# Side-chain replacements in a nanobody against a Methylobacterium HdeA/HdeB family protein

The target was an HdeA/HdeB family protein from Methylobacterium.

Target sequence: MAVFGRAPMARGLRVAPATALATVMLLLPGMRSATAADFDCVGFLRMHGLLRRASTACGFTEYNPAIVDRARICFDALGSRRGTEEVQSGVAEFERLRSTRHHDAVCAMLAAKFSMVVRP

Starting nanobody, numbered sequentially along the chain: EVQLLESGGGEVQPGGSLRLSCAASGFTFSSSFMHWYRQAPGKQREWVSTITSGGSTYYASSVKGRFTISRDNAKNTLYLQMSSLRAEDTAVYYCAKFKSENLWGDDTDYWGQGTLVTVKP

Folding the sequences together gives this model.
Amino acid sequence: MAVFGRAPMARGLRVAPATALATVMLLLPGMRSATAADFDCVGFLRMHGLLRRASTACGFTEYNPAIVDRARICFDALGSRRGTEEVQSGVAEFERLRSTRHHDAVCAMLAAKFSMVVRP
Amino acid sequence: EVQLLESGGGEVQPGGSLRLSCAASGFTFSSSFMHWYRQAPGKQREWVSTITSGGSTYYASSVKGRFTISRDNAKNTLYLQMSSLRAEDTAVYYCAKFKSENLWGDDTDYWGQGTLVTVKP
């Protein structure tokens, strides 16, 4: 698979799989860098900031390490300053949701909606 | 346009039961999370219950074990079965849908007009 994962990126592996040991070879930095500019790193870091804050506040027990890895790639692509601003935007959004929609409703929504990232 | 219309409120004695309904239109009901909130006179609106698009249910501690949220996706209708009602359950009950379940929306939530539940002392 070429592009998204297309050539693969595969990583997730996406993809299940999973299926192949080729994923190790795809972790070479140069082989992944082309997708960062097309990937919505701003939206991704906002989501990451929101869910990382939610994990603490809601007591989620797991956080998908592949999301952490992608966040690092996005920090490299956007730069530290912009990356931090977007993560903090996600933190602020969690706090806004909690203040307007009640803590337990927000935690339930996030656990259900983002079950591939967080676990209660 | 999203529309939510509650019904089923009324007066009951303590220990009684009521079933609230919320008829929904203007959005894909089956893929949306749905919520019940309530507001007693002079108090802030409080969350009561949530049902996810997949059918998982969540409740405020004050109603858990007494209230049951459910949905009928074929009829685009949300329900709240209330039992063992107490005076502190007296409130206007609102069904709600959040405008952006993808987050960072302008936080305009959609609310019905409400249905009054009165539990006589």

All structures and binding effects described here were computed rather than measured.

## CDR3 and CDR2 at the target helices

In step 1, the binder replacement L103F raised predicted affinity and was kept. In CDR3, leucine had rested against target L50 and F114, while phenylalanine also reached M47, L97 and L110. The larger ring probably filled this hydrophobic pocket more completely.

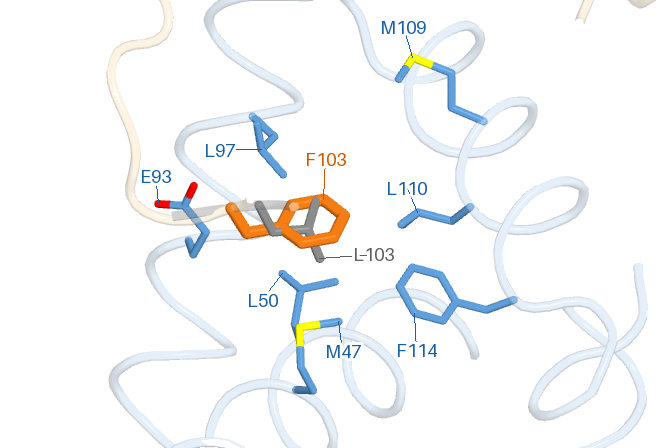
L103F, with the old side chain in gray, the new one in orange, and target residues including M47, L50, L97, L110 and F114 in blue. Throughout, dashed lines are the polar contacts of just the one model drawn; the text follows the consensus of the predictions, so the two can differ.

Step 2 paired Y58V in CDR2 with F98W in CDR3, ranked better and became the incumbent. Binder position 58 stayed against target A108 but exchanged A112 for D104. Tryptophan kept phenylalanine's contacts with target R101 and M109 and added A105, although binder Y37 lost its hydrogen bond to the target R101 backbone. The broader ring may have covered the helical surface better, but neither replacement was tested alone.

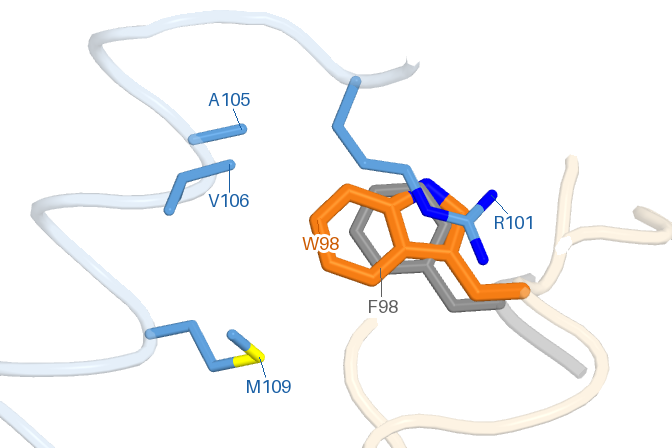
F98W beside target R101, A105, V106 and M109.

Y59R with G105E, in step 3, was computed to be favorable, and both were carried forward. Binder position 59 in CDR2 only grazed target D104 before and after. In CDR3, glycine had brushed target E93 and R96, and glutamate brushed only R96. Such marginal contacts did not explain the gain.

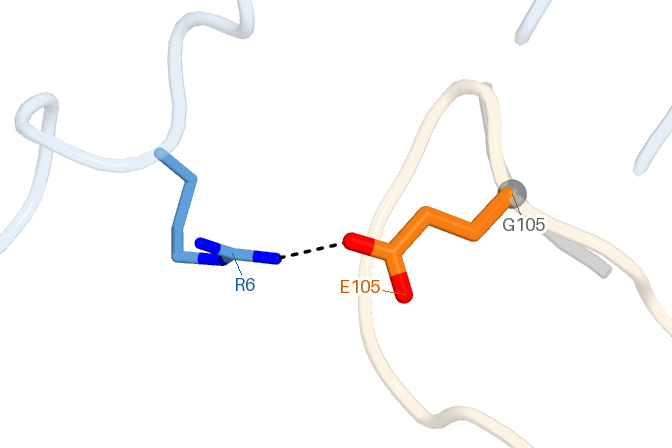
G105E, shown with target R6.

Step 4 introduced F33Y and W104K, and predicted affinity fell sharply, so the incumbent stood. Either ring at CDR1 position 33 lay against target M109. Binder W104 in CDR3 had nestled among target R46, M47, G90 and E93, hydrogen bonding to S89 and, through its backbone, to E93. Lysine scarcely reached E93. The pose shifted, binder F103 lost target M47 and F114, and binder D107 lost its salt bridge to target R96. Exchanging a broad ring for a flexible, charged chain was the likelier cause, though F33Y could have contributed.

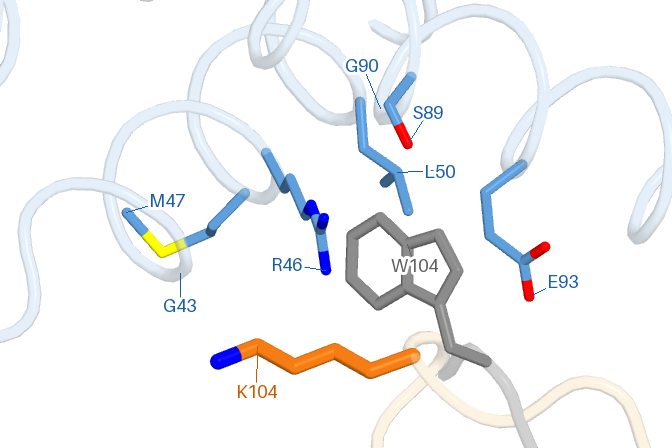
W104K among target R46, M47, S89, G90 and E93.

## Charged positions in CDR3 and the CDR2 edge

N102D alone, in step 5, left the ranking essentially unchanged and was not kept. The CDR3 asparagine had made only glancing contact with target K113, whereas aspartate formed a salt bridge to it. Binder D107 also gained one to target R101. The cost of stripping water from these charges may have offset their attraction.

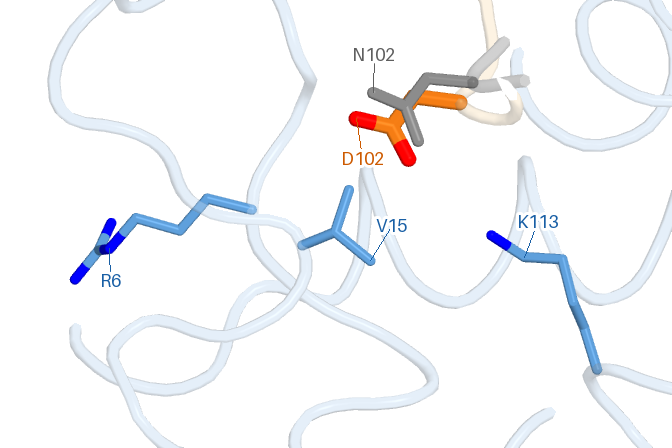
N102D with target R6, V15 and K113.

Step 6 combined V58F, N102D, D107G and T108D, giving a new incumbent that was more likely to bind, by the model. In a shifted pose, binder position 58 moved from target D104 and A108 to M109 and A112, a nonpolar surface suited to a phenyl ring. Binder D107 had formed a salt bridge with target R96 and hydrogen bonds with T100 and R101, while binder N102 and T108 had been peripheral. None of their three successors held a steady contact. Elsewhere, binder Y37 regained its hydrogen bond and, with binder D109, settled against target R101. The gain could not be assigned to one replacement.

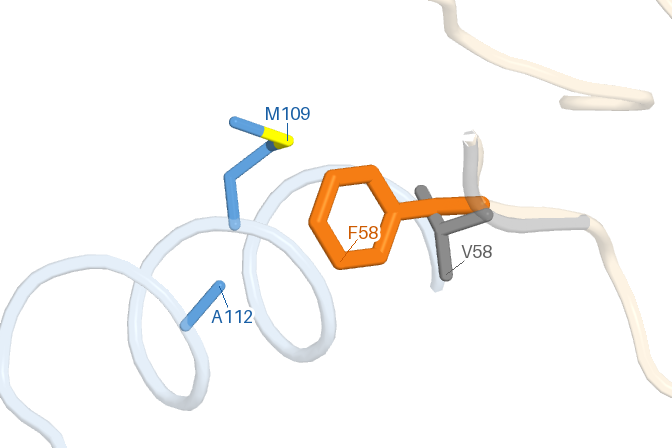
V58F beside target M109 and A112, with the old binder laid onto the new pose.

## The aromatic residues of CDR3

With S100Q and W104Q, step 7 ranked far worse and was discarded. Binder S100 had made a backbone hydrogen bond to target R101, and W104 had occupied the site between target M47 and E93. The variant could not be placed reliably, leaving its contacts unknown. Glutamine can donate a hydrogen bond as tryptophan does, but probably could not replace the ring's packing surface.

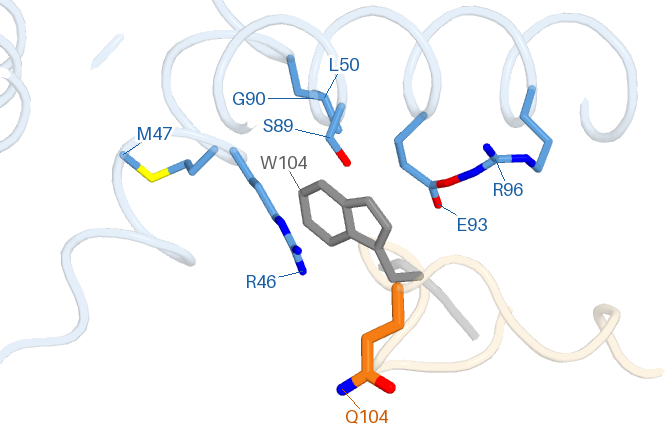
W104Q with target R46, M47, S89, G90 and E93.

The reversions W98F and F103L in step 8 were computed to be strongly unfavorable and were not kept. Binder position 98 lost target A105, and position 103 lost target E93, L97 and L110. The hydrogen bond from binder W104 to target S89 also disappeared. New packing elsewhere apparently did not make up for the smaller side chains, consistent with steps 1 and 2.

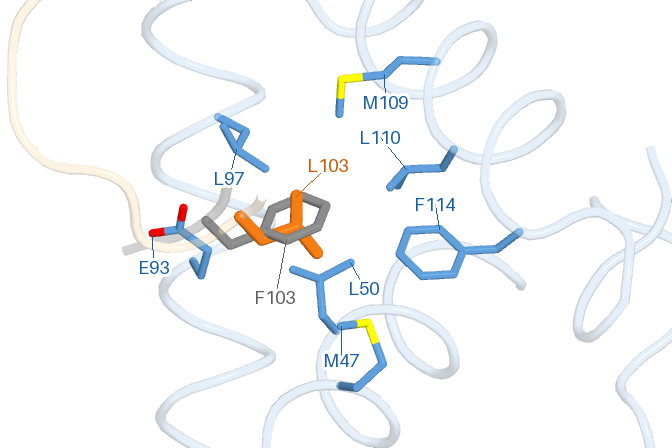
F103L among target M47, L50, E93, L97, L110 and F114.

Step 9, W98Q with W104N, made the design much less likely to bind, by the model, and both tryptophans stayed. Binder W98 had covered target R101, A105 and M109, and W104 had lain against target R46, M47, G90 and E93. No dependable pose emerged with the amides, which were presumably too small and polar to stand in for the rings.

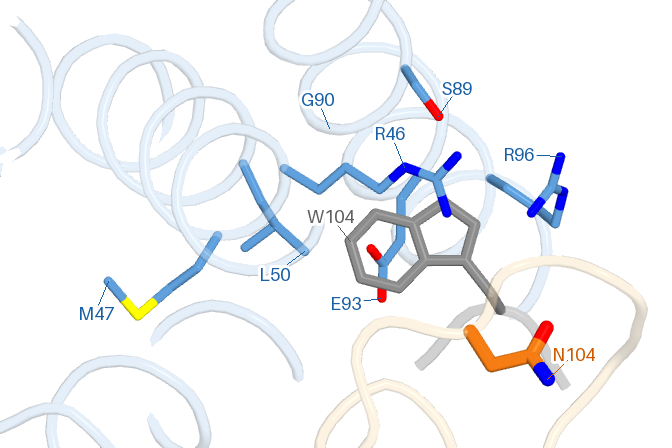
W104N with target R46, M47, S89, G90 and E93.

In step 10, S100M and F103E lowered predicted affinity steeply, leaving the incumbent in place. The binder adopted a different pose, in which methionine lay against target L97, R101, M109 and L110, whereas serine had offered a backbone hydrogen bond. Glutamate retained none of phenylalanine's contacts. The hydrophobic pocket probably disfavored a buried charge, although the effect of methionine could not be separated.

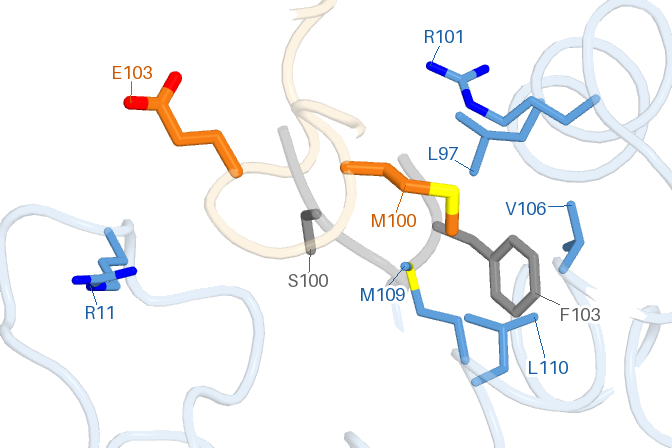
F103E and S100M near target L97, R101, M109 and L110, with the old binder laid onto the new pose.

W98F and F103I, in step 11, ranked far worse and were dropped. No trustworthy pose was available to show what became of the contacts around target A105 and in the L50 pocket. As in step 8, both side chains had shrunk, and isoleucine seemed no more able than leucine to rescue that combination.

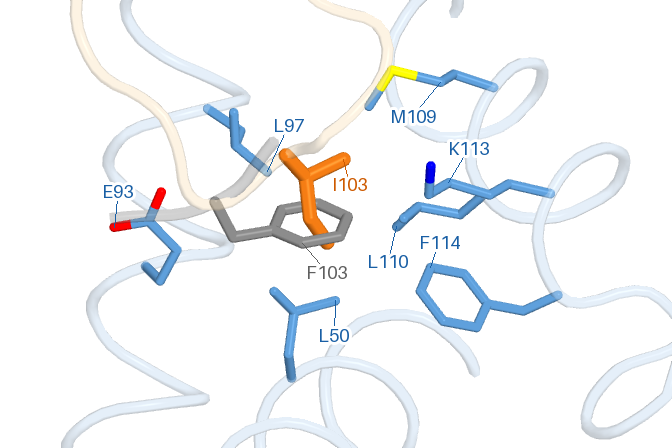
F103I with target L50, L97, L110 and F114.

## CDR2 and accompanying CDR3 positions

Step 12 restored two starting residues through F58Y and E105G; predicted affinity fell, and neither was kept. Tyrosine met target M109 and A112 just as phenylalanine had, and binder position 105 remained marginal. Farther away, binder F103 lost target M47 and L50, and W104 lost its bond to target S89. These indirect losses may have outweighed the new contacts, including a salt bridge from binder D102 to target K113.

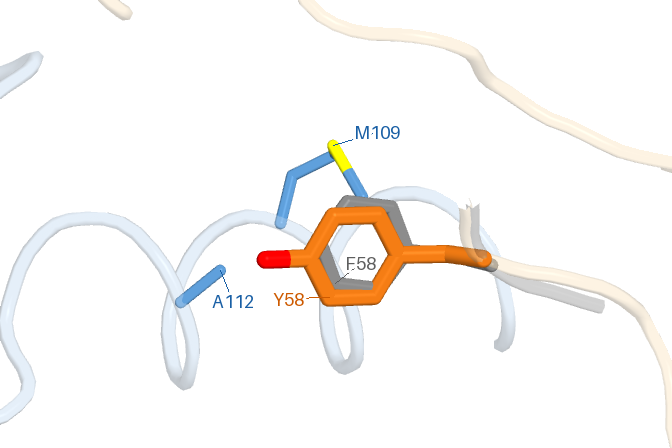
F58Y beside target M109 and A112.

Step 13, comprising F58Y, R59Y, F103I and E105G, was computed to be highly unfavorable and was set aside. Binder Y58 added target A108, while positions 59 and 105 made little or no contact. Isoleucine kept target L50, L97 and F114 but lost M47, E93 and L110, and binder W104 lost its hydrogen bonds. Poorer filling of the pocket plausibly explained why the fall exceeded that in step 12.

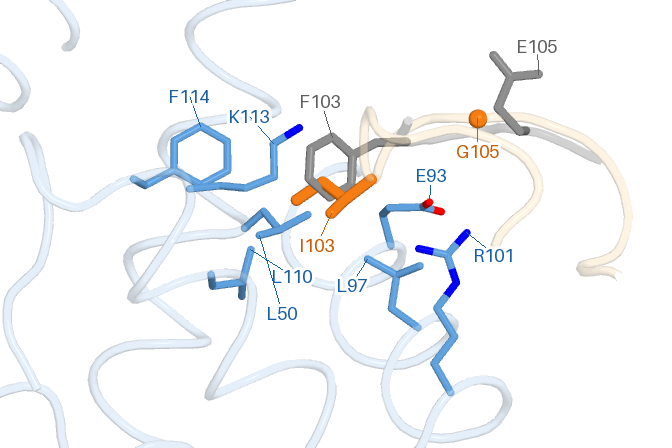
F103I and E105G with target L50, E93, L97, L110 and F114.

In step 14, T52N and R59Y ranked better, and the pair entered the incumbent. Neither CDR2 position touched the target consistently before or after, so the contacts offered no explanation.

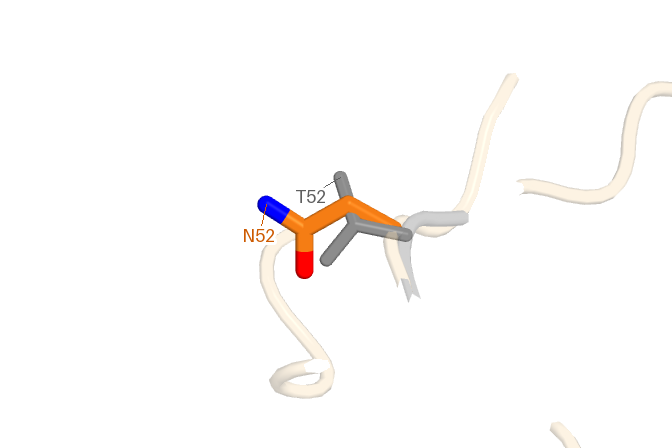
T52N, with no target residue close enough to be drawn.

T50I alone, in step 15, caused a large fall in predicted affinity and was rejected. Both side chains at this CDR2 position touched target M109, but the surrounding contacts rearranged. Although some new packing appeared, binder F58, Y37 and E46 no longer packed against target M109, R101 and H102, respectively. The bulkier isoleucine may have crowded its neighbors.

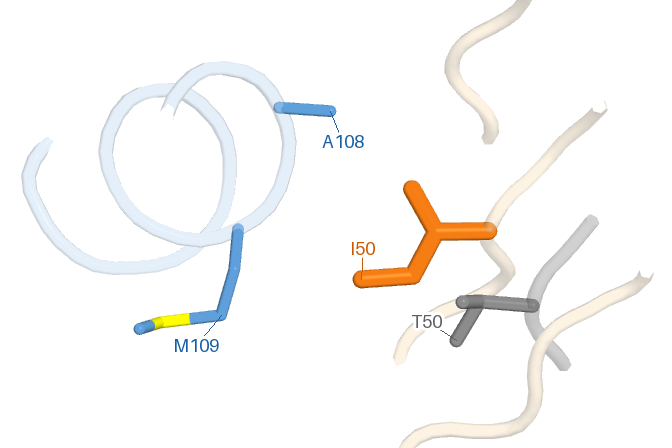
T50I beside target A108 and M109.

## The interface as a whole

The best design came from step 14 and ranked far better than the start, with a confidently predicted interface. It carried T52N, Y58F, F98W, N102D, L103F, G105E, D107G and T108D.

Final sequence: EVQLLESGGGEVQPGGSLRLSCAASGFTFSSSFMHWYRQAPGKQREWVSTINSGGSTFYASSVKGRFTISRDNAKNTLYLQMSSLRAEDTAVYYCAKWKSEDFWEDGDDYWGQGTLVTVKP

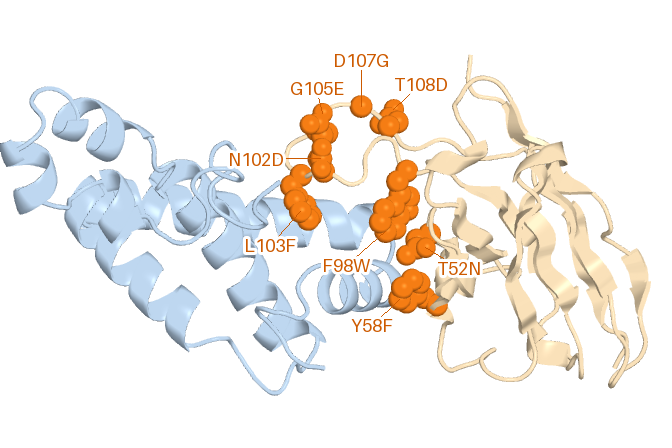
The final complex, with the target in pale blue, the binder in pale orange and the side chains that differ from the start as orange spheres.

The predictions favored large aromatic side chains in CDR3: F103 in the pocket of target M47, L50, L97, L110 and F114; W104 against target R46, M47, G90 and E93, with a hydrogen bond to S89; and W98 across target R101, A105 and M109. Of these, only F103 was isolated by a single replacement. In CDR2, the preferred designs had a compact threonine at 50 and phenylalanine at 58, both beside target M109. Binder Y37, S100 and D109 held target R101 through hydrogen bonds and a salt bridge, while framework E46 and W47 covered the region around target H102.

The predictions disfavored designs with smaller or more polar residues at binder positions 98, 103 and 104, charges at 103 or 104, or isoleucine at 50. Added salt bridges brought no computed benefit by themselves.